# Minibinder variants against a DUF4242 domain-containing protein

The target is a DUF4242 domain-containing protein from Pseudomonas (the sequence may cover only one domain of it), and the binder is an 87-residue minibinder.

Target sequence: MKRYVIERHIPRAGQMNQAELAVAARHSHQVLKGLGGDIQWLHSYVTDDKLFCIYLAESPELIRRHAQISGFPADRITEVCNVLDAGHAAC

Starting design: GGAEEEAAEDRATREIMAELEREREEARPRLTPVYREMLRDLLEGAREVLEEQSSARGRLEVAQAARRLFYALLRQALRESERERRQ

Modelled complex:
């Protein structure tokens, strides 16, 4: 599987309370269960008006299918080539 | 006091969830199968989140959040189902 960043424009996403986040996450998870093991949600970063969702998937088409069924937008889907972190700065 | 507030909050939660089930059933004939299943799963997931709450206020907040998401997704599902029918 490859890693993807999905950008979702959601007005006032950063103002969602814990109940809203929980319901939205559970909904996304239920849709993923129906799509099978070739797509997996890792986590999401919630900002003021945009989510950056990190997925593993066999293809971007599966990510688009998830968005279509769930109703959550997938405005841009970008394949991750590498992850650079503080561990790379250590010897 | 506190017991009366909790009972009222849990009654409101039950009323919200019953409202959503009625709206889902009423919309069912206008939806394609994939969107019928999606809305059913949305409410099932919301009930699971309700069960994770330790307080009546928390349960009510979940039900209110579920209602907001439900109507947003129902409107979209009806548009997509109608578009498919017009082809």
């Amino acid at each position: 599987m490859k890693r993807y960043v999905i950008e979702r424009h959601i007005p006032r996403a950063g103002q969602m309370n814990q109940a809203e986040l929980a319901v939205a996450a559970r909904h996304s998870h239920q849709v993923l269960k129906g799509l099978g093991g070739d797509i997996q949600w890792l986590h999401s970063y919630v900002t003021d008006d945009k989510l950056f969702c990190i997925y593993l998937a066999e293809s971007p088409e599966l990510i688009r299918r998830h968005a279509q069924i769930s109703g959550f937008p997938a405005d841009r889907i970008t394949e991750v080539c590498n992850v650079l972190d503080a561990g790379h700065a250590a010897c | 006091g506190g017991a009366e507030e909790e009972a009222a909050e849990d009654r409101a939660t039950r009323e919200i969830m019953a409202e959503l089930e009625r709206e889902r059933e009423e919309a069912r004939p206008r939806l394609t199968p994939v969107y019928r299943e999606m809305l059913r799963d949305l409410l099932e997931g919301a009930r699971e989140v309700l069960e994770e709450q330790s307080s009546a206020r928390g349960r009510l907040e979940v039900a209110q959040a579920a209602r907001r998401l439900f109507y947003a997704l129902l409107r979209q599902a009806l548009r997509e189902s109608e578009r498919e029918r017009r082809q």

All structures and outcomes on this page are computed, not measured: the effect of each sequence change was inferred from how a structure prediction model rated the interface.

## Binder helix 3 against target Glu20, Val23 and His27

The first variant carried Glu61→Leu/Arg68→Phe/Leu73→Glu, and it underperformed the baseline, here the starting design, by a wide margin in silico. All three positions lie on binder helix 3. In the baseline, Arg68 packed against target Glu20 and formed a salt bridge with it, Leu73 packed on target His27 and Gly71, and Glu61 only grazed target Ala19. The variant gave no pose reliable enough to read contacts from. One likely factor is that Phe68 has no charge to offer Glu20, but the three mutations cannot be separated. The starting design remained the baseline.

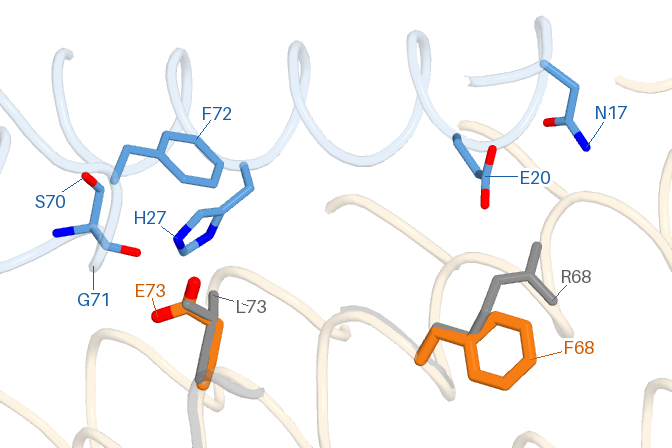
Close-up of Leu73→Glu and Arg68→Phe laid onto the earlier design's pose, with the old side chains gray, the new ones orange and target residues Asn17, Glu20, His27, Ser70, Gly71 and Phe72 blue. In every panel, a dashed line is a polar contact in that particular model; a bond that most other predictions lack is treated as absent in the text.

The next variant had a single mutation, Ala65→Val. In silico it fell far short of the baseline, which was kept. Ala65, on binder helix 3, had packed on target Ala19 and Glu20, and with Val65 the predicted placement became too uncertain to interpret. Because nothing else changed, the drop belongs to this mutation. The small alanine probably sat where there was little room for a bulkier side chain.

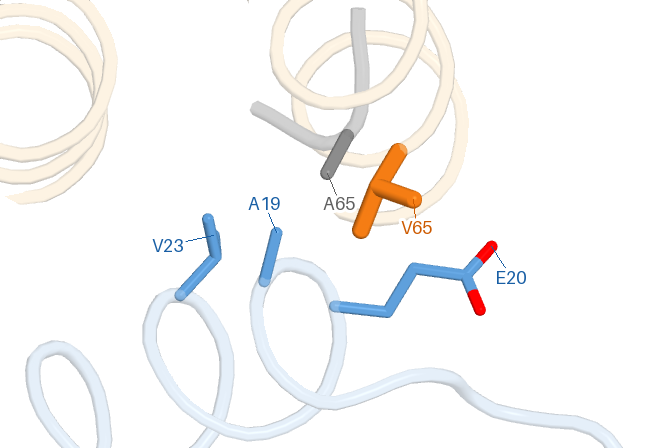
Close-up of Ala65→Val beside target Ala19, Glu20 and Val23.

Ala66→Met/Arg68→Lys/Leu69→Tyr followed, again on binder helix 3. This variant also underperformed heavily in silico, leaving the baseline in place. Before the change, Ala66 lightly touched target Val23, Arg68 held its salt bridge with target Glu20, and Leu69 packed on target Val23 and His27. Afterwards no dependable pose was predicted. Lys68 kept the positive charge, so loss of charge cannot be the explanation here; the larger side chains at 66 and 69 may have fitted poorly, though the variant does not show which mattered.

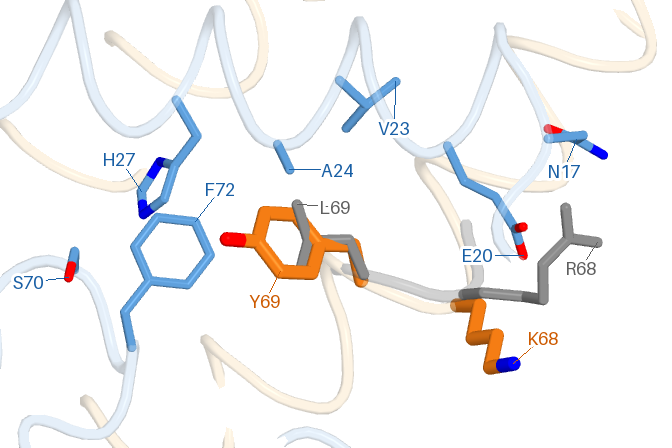
Close-up of Leu69→Tyr and Arg68→Lys with target Asn17, Glu20, Val23, Ala24, His27, Ser70 and Phe72.

## Both helices, from target Ile69 to Arg26

Tyr35→Ala/Glu48→Arg/Ala65→Asp spanned both binder helices. It was far behind the baseline in silico and was not carried forward. On helix 2, Tyr35 had brushed target Gln68 and Ile69, while Glu48 had formed a salt bridge with target Arg26. On helix 3, Ala65 had packed on target Ala19 and Glu20. The model could not settle on a trustworthy pose for the variant. Arg48 would face target Arg26 with a like charge, which plausibly contributed, but the other two mutations may have done as much.

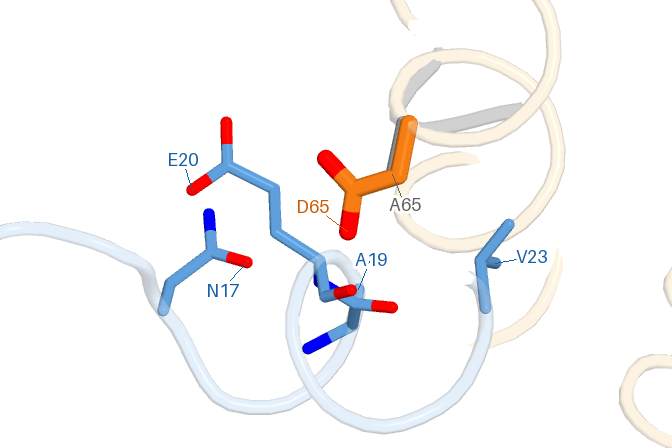
Close-up of Ala65→Asp laid onto the earlier design's pose, with target Asn17, Ala19, Glu20 and Val23.

Met38→Ala was tested alone, and it greatly underperformed the baseline in silico. Met38, on binder helix 2, had packed on target His27 and Ile69; Ala38 made only slight contact with the same two residues. Binder Leu73 also lost its packing on His27. The likely reason is size, since alanine is too short to fill the space methionine had occupied. The baseline was unchanged.

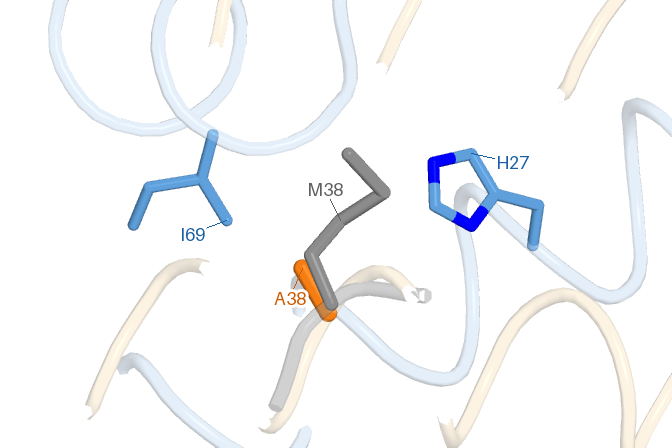
Close-up of Met38→Ala beside target His27 and Ile69.

Ala66→Gln, another single mutation, was much weaker than the baseline in silico, so the baseline stood. On binder helix 3, both the old alanine and the new glutamine made no more than light contact with target Val23. The contacts do not explain so large a drop.

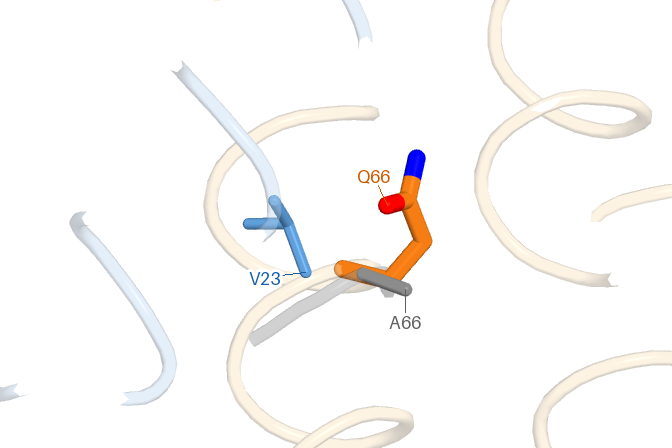
Close-up of Ala66→Gln beside target Val23.

With Tyr35→Arg/Glu48→Asn/Glu52→Phe, all on binder helix 2, the variant plainly underperformed in silico, and the baseline was retained. Glu48 and Glu52 had both formed salt bridges with target Arg26. Asn48 still packed on that arginine, but Phe52 made no lasting contact with the target. Arg35 kept only a light touch on target Gln68, and binder Gln76 no longer packed on target Gly71. A reasonable inference is that Arg26 was left without its two negatively charged partners.

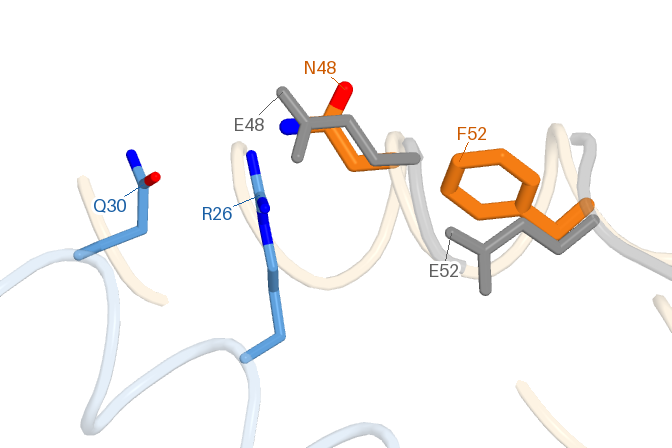
Close-up of Glu48→Asn and Glu52→Phe with target Arg26 and Gln30.

Tyr35→Gln/Glu52→Ala/Leu69→Tyr came next and trailed the baseline by a wide margin in silico. Neither Gln35 nor Ala52 held a contact with the target, so the salt bridge from position 52 to target Arg26 was gone. Tyr69 packed on target Val23 and Ala24, where Leu69 had packed on Val23 and His27. Binder Met38 and Leu73 also lost their packing on His27, Met38 moved onto target Ser70, and Gln76 lost Gly71. The loss of negative charge opposite Arg26 probably hurt, but its share cannot be isolated. The baseline did not change.

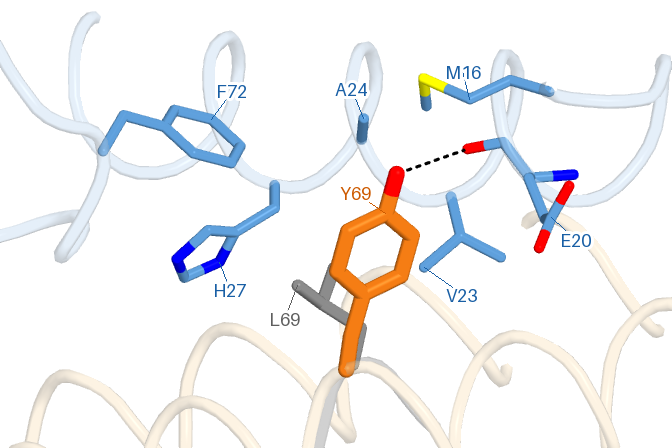
Close-up of Leu69→Tyr with target Met16, Glu20, Val23, Ala24, His27 and Phe72.

## Binder position 45 and its surroundings

The variant Tyr35→Glu/Gly45→Arg/Ala65→Leu underperformed the baseline severely in silico and was dropped. In the baseline, Gly45 on binder helix 2 just touched target Arg26 and Gln30, Tyr35 grazed Gln68 and Ile69, and Ala65 packed on Ala19 and Glu20. No usable pose was predicted for the variant. Arg45 would bring a second positive charge close to target Arg26, a probable handicap, although Leu65 and Glu35 changed at the same time.

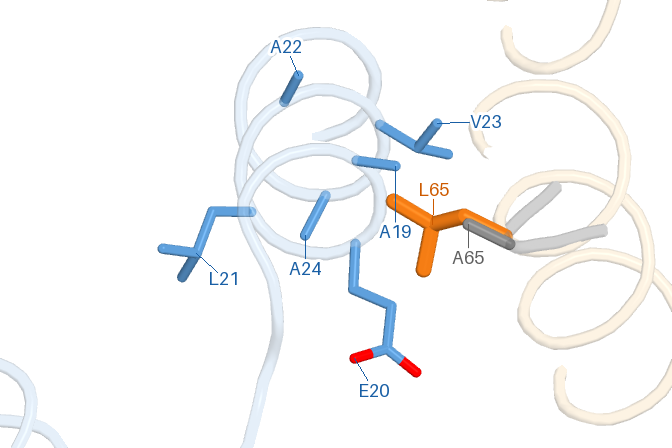
Close-up of Ala65→Leu laid onto the earlier design's pose, with target Ala19, Glu20, Leu21, Ala22, Val23 and Ala24.

Gly45→Asp was tested as a single mutation. It outperformed the baseline in silico and became the new baseline. Where Gly45 had barely met target Arg26 and Gln30, Asp45 packed on Arg26, His27 and Gln30 and hydrogen-bonded to His27. Nearby, binder Met38 gained packing on target Ser70, Val49 on Val23 and Leu69 on Ala24. In exchange, Val34 lost Ile69, while Met38 and Leu73 lost His27. The gain probably reflects a negative, polar side chain placed beside Arg26 and His27.

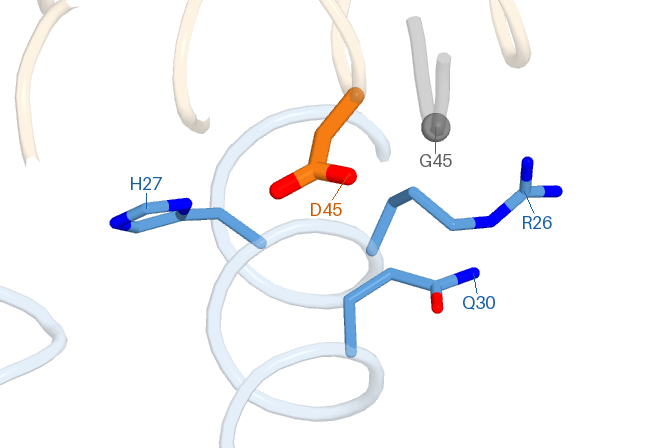
Close-up of Gly45→Asp with target Arg26, His27 and Gln30.

Against this Asp45 baseline, Glu52→Lys/Ala65→Glu/Leu69→Tyr did far worse in silico, and the baseline held. Glu52 had been paired with target Arg26, Ala65 had packed on Ala19 and Glu20, and Leu69 on Val23 and Ala24. The prediction offered no pose firm enough to describe. Lys52 would set positive charge against Arg26, a likely part of the problem in a variant with two other mutations.

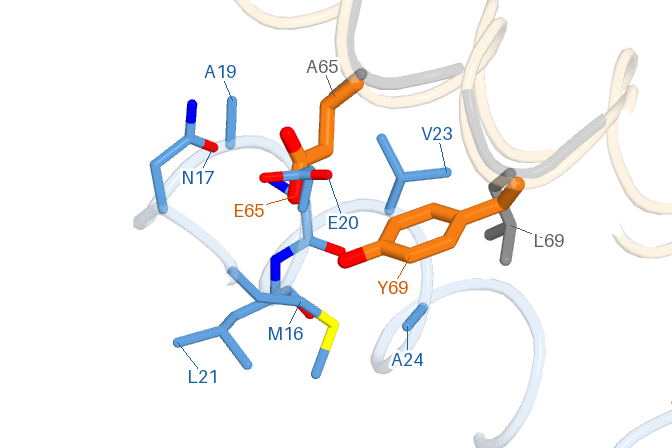
Close-up of Leu69→Tyr and Ala65→Glu laid onto the earlier design's pose, with target Met16, Asn17, Ala19, Glu20, Leu21, Val23 and Ala24.

Glu52→Gln/Val62→Ile/Gln76→Glu was also well below the baseline in silico, and it was not kept. Gln52 only skimmed target Arg26, where Glu52 had formed a salt bridge. Ile62, on binder helix 3, packed on target Ala19, which Val62 had merely touched along with Val23. Glu76 lost the faint contact Gln76 had made with target Gly71. Binder Glu48 gained packing on Arg26, but Val49 lost Val23. Gln52 is neutral, so a weakened attraction to Arg26 is the most likely single factor, without being proven.

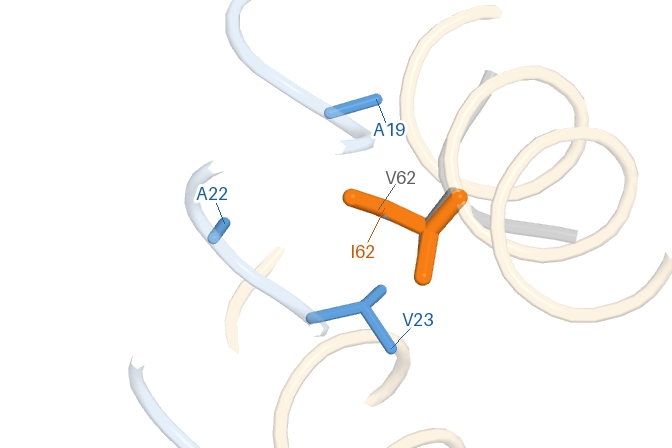
Close-up of Val62→Ile with target Ala19, Ala22 and Val23.

Glu48→Tyr/Glu61→Gln/Leu69→Glu underperformed by a large amount in silico, with no change of baseline. The mutations replaced a salt bridge to target Arg26 from helix 2, a faint touch on Ala19, and the packing of Leu69 on target Val23 and Ala24. The variant's pose was too doubtful to show what replaced them. Glu69 would put a charge against a nonpolar patch, which probably counted against it, though losing Glu48 may have mattered as well.

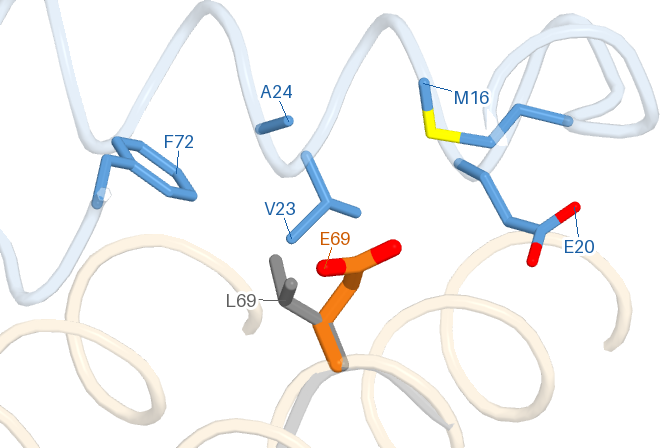
Close-up of Leu69→Glu laid onto the earlier design's pose, with target Met16, Glu20, Val23, Ala24 and Phe72.

## Binder helix 2 over target His27 and the Ile69 loop

Asp41→Tyr, made alone, fell well short of the baseline in silico, and the baseline stayed. Asp41, on binder helix 2, had only grazed target His27, and Tyr41 did the same. The contacts give no reason for the size of the drop.

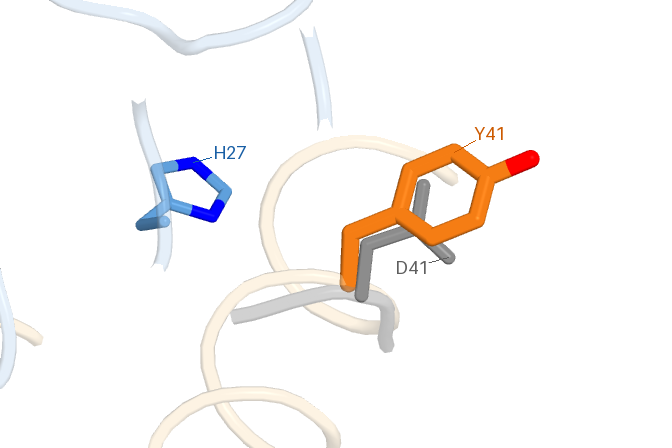
Close-up of Asp41→Tyr beside target His27.

Met38→Arg, also made alone, was far inferior to the baseline in silico and was set aside. Met38 had been packing on target Ile69, Ser70 and Gly71. With Arg38 in its place, no well-defined pose emerged, so the contacts cannot say why.

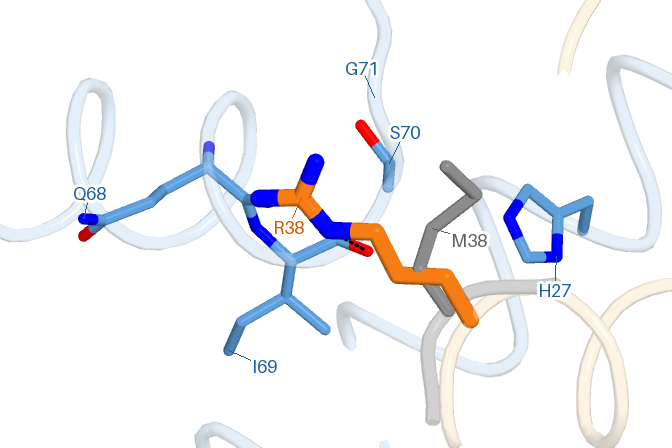
Close-up of Met38→Arg with target His27, Gln68, Ile69, Ser70 and Gly71.

Asp45→Ser/Glu61→Gln/Ala65→Glu sharply underperformed in silico, and Asp45 stayed in the baseline. Asp45 had packed on target Arg26, His27 and Gln30 and hydrogen-bonded to His27; Ala65 had packed on Ala19 and Glu20; Glu61 had hardly met Ala19. The model found no convincing pose. Glu65 would sit near target Glu20 with the same charge, one plausible cause among three mutations.

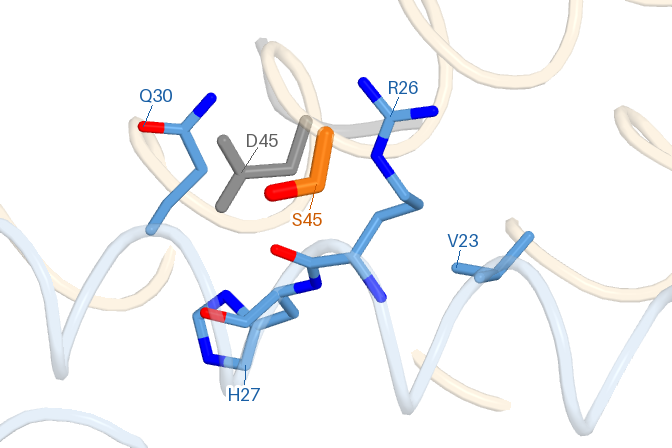
Close-up of Asp45→Ser with target Val23, Arg26, His27 and Gln30.

Met38→Leu/Glu52→Asp/Ala66→Lys was far below the baseline in silico, which again stood. Met38 had packed on target Ile69, Ser70 and Gly71, Glu52 had formed its salt bridge with Arg26, and Ala66 had made no steady contact. No pose could be relied on afterwards. Leu38 stayed hydrophobic and Asp52 stayed negative, so neither broad property accounts for the result, and the cause remains open.

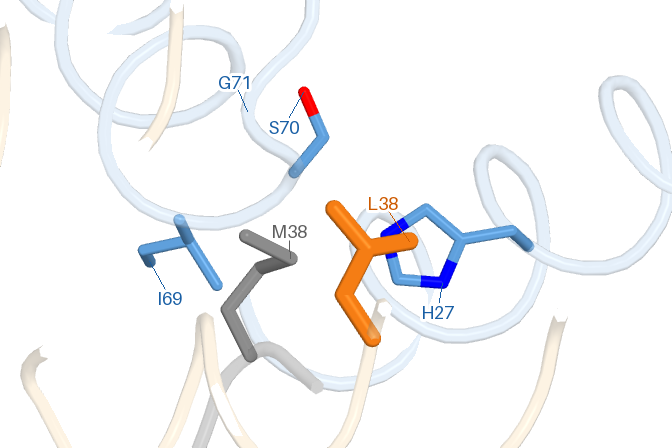
Close-up of Met38→Leu with target His27, Ile69, Ser70 and Gly71.

Met38→Arg/Asp41→Tyr/Asp45→Gly outperformed the baseline by a wide margin in silico and replaced it. Arg38 packed on target Ile69, Ser70 and Gly71, as Met38 had, and its side chain also hydrogen-bonded to the backbone of Gln68 and Ile69. Tyr41 packed on target Gln30, Val31 and Ile69, whereas Asp41 had only brushed His27. Gly45 returned to light contact with Arg26 and Gln30, giving up the hydrogen bond to His27. Elsewhere, binder Val34 gained packing on Gln68 and Ile69, and the backbone of Leu42 hydrogen-bonded to His27, while Val49 and Leu69 lost Val23. Arg38 and Tyr41 had each failed alone beside Asp45, so the gain seems to depend on the combination, perhaps because the large aromatic Tyr41 and the long, polar Arg38 together cover more of this surface.

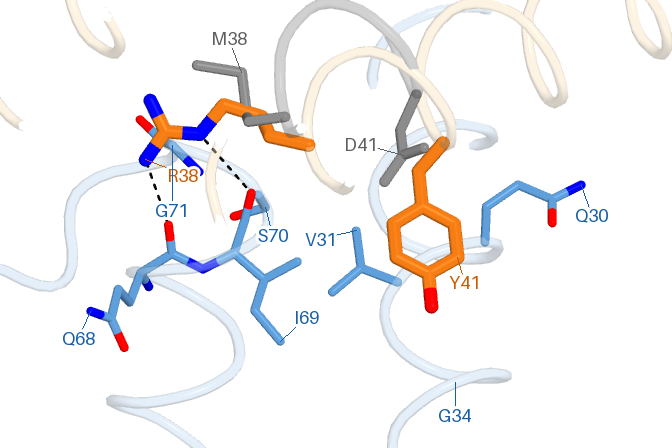
Close-up of Met38→Arg and Asp41→Tyr with target Gln30, Val31, Gly34, Gln68, Ile69, Ser70 and Gly71.

This last variant is the best design overall, predicted to be far better than the starting design. It differs from that design only by Arg38 and Tyr41. Whether it binds is unknown.

Final design: GGAEEEAAEDRATREIMAELEREREEARPRLTPVYRERLRYLLEGAREVLEEQSSARGRLEVAQAARRLFYALLRQALRESERERRQ

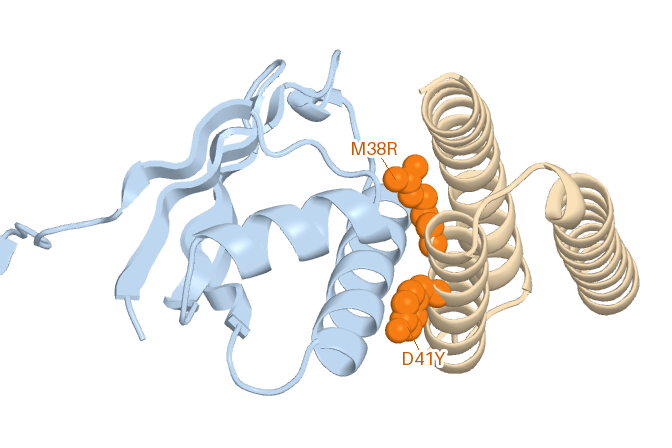
The whole final complex, with the target pale blue, the binder pale orange and the side chains that differ from the start shown as orange spheres.

## What this target wants from a binder

The predictions favor a binder whose helix 2 covers target His27 and the Gln68–Gly71 stretch while its acidic residues reach Arg26. At position 38, a long side chain that can both pack and hydrogen-bond to the target's backbone did best, but only with Tyr41 and Gly45 alongside; alanine was too small. Position 45 is context-dependent: Asp45 helped in the starting design, yet the best design has glycine there.

Glutamates at 48 and 52 are worth keeping opposite Arg26. Every replacement there coincided with a worse prediction, always alongside other mutations, and positive residues look especially unpromising.

On helix 3, small side chains are favored at 65 and 66, where Val65 and Gln66 each failed alone. Leucine suits position 69, next to nonpolar target residues; tyrosine and glutamate there appeared only in losing variants. Arg68 pairs with target Glu20, and neither phenylalanine nor lysine replaced it successfully, though neither was tested alone. Leu73 and Gln76, which meet Gly71, are sensible to retain on thinner evidence.

The main things to avoid are bulk at 65 and 66, positive charge facing Arg26, and judging positions 38, 41 and 45 one at a time.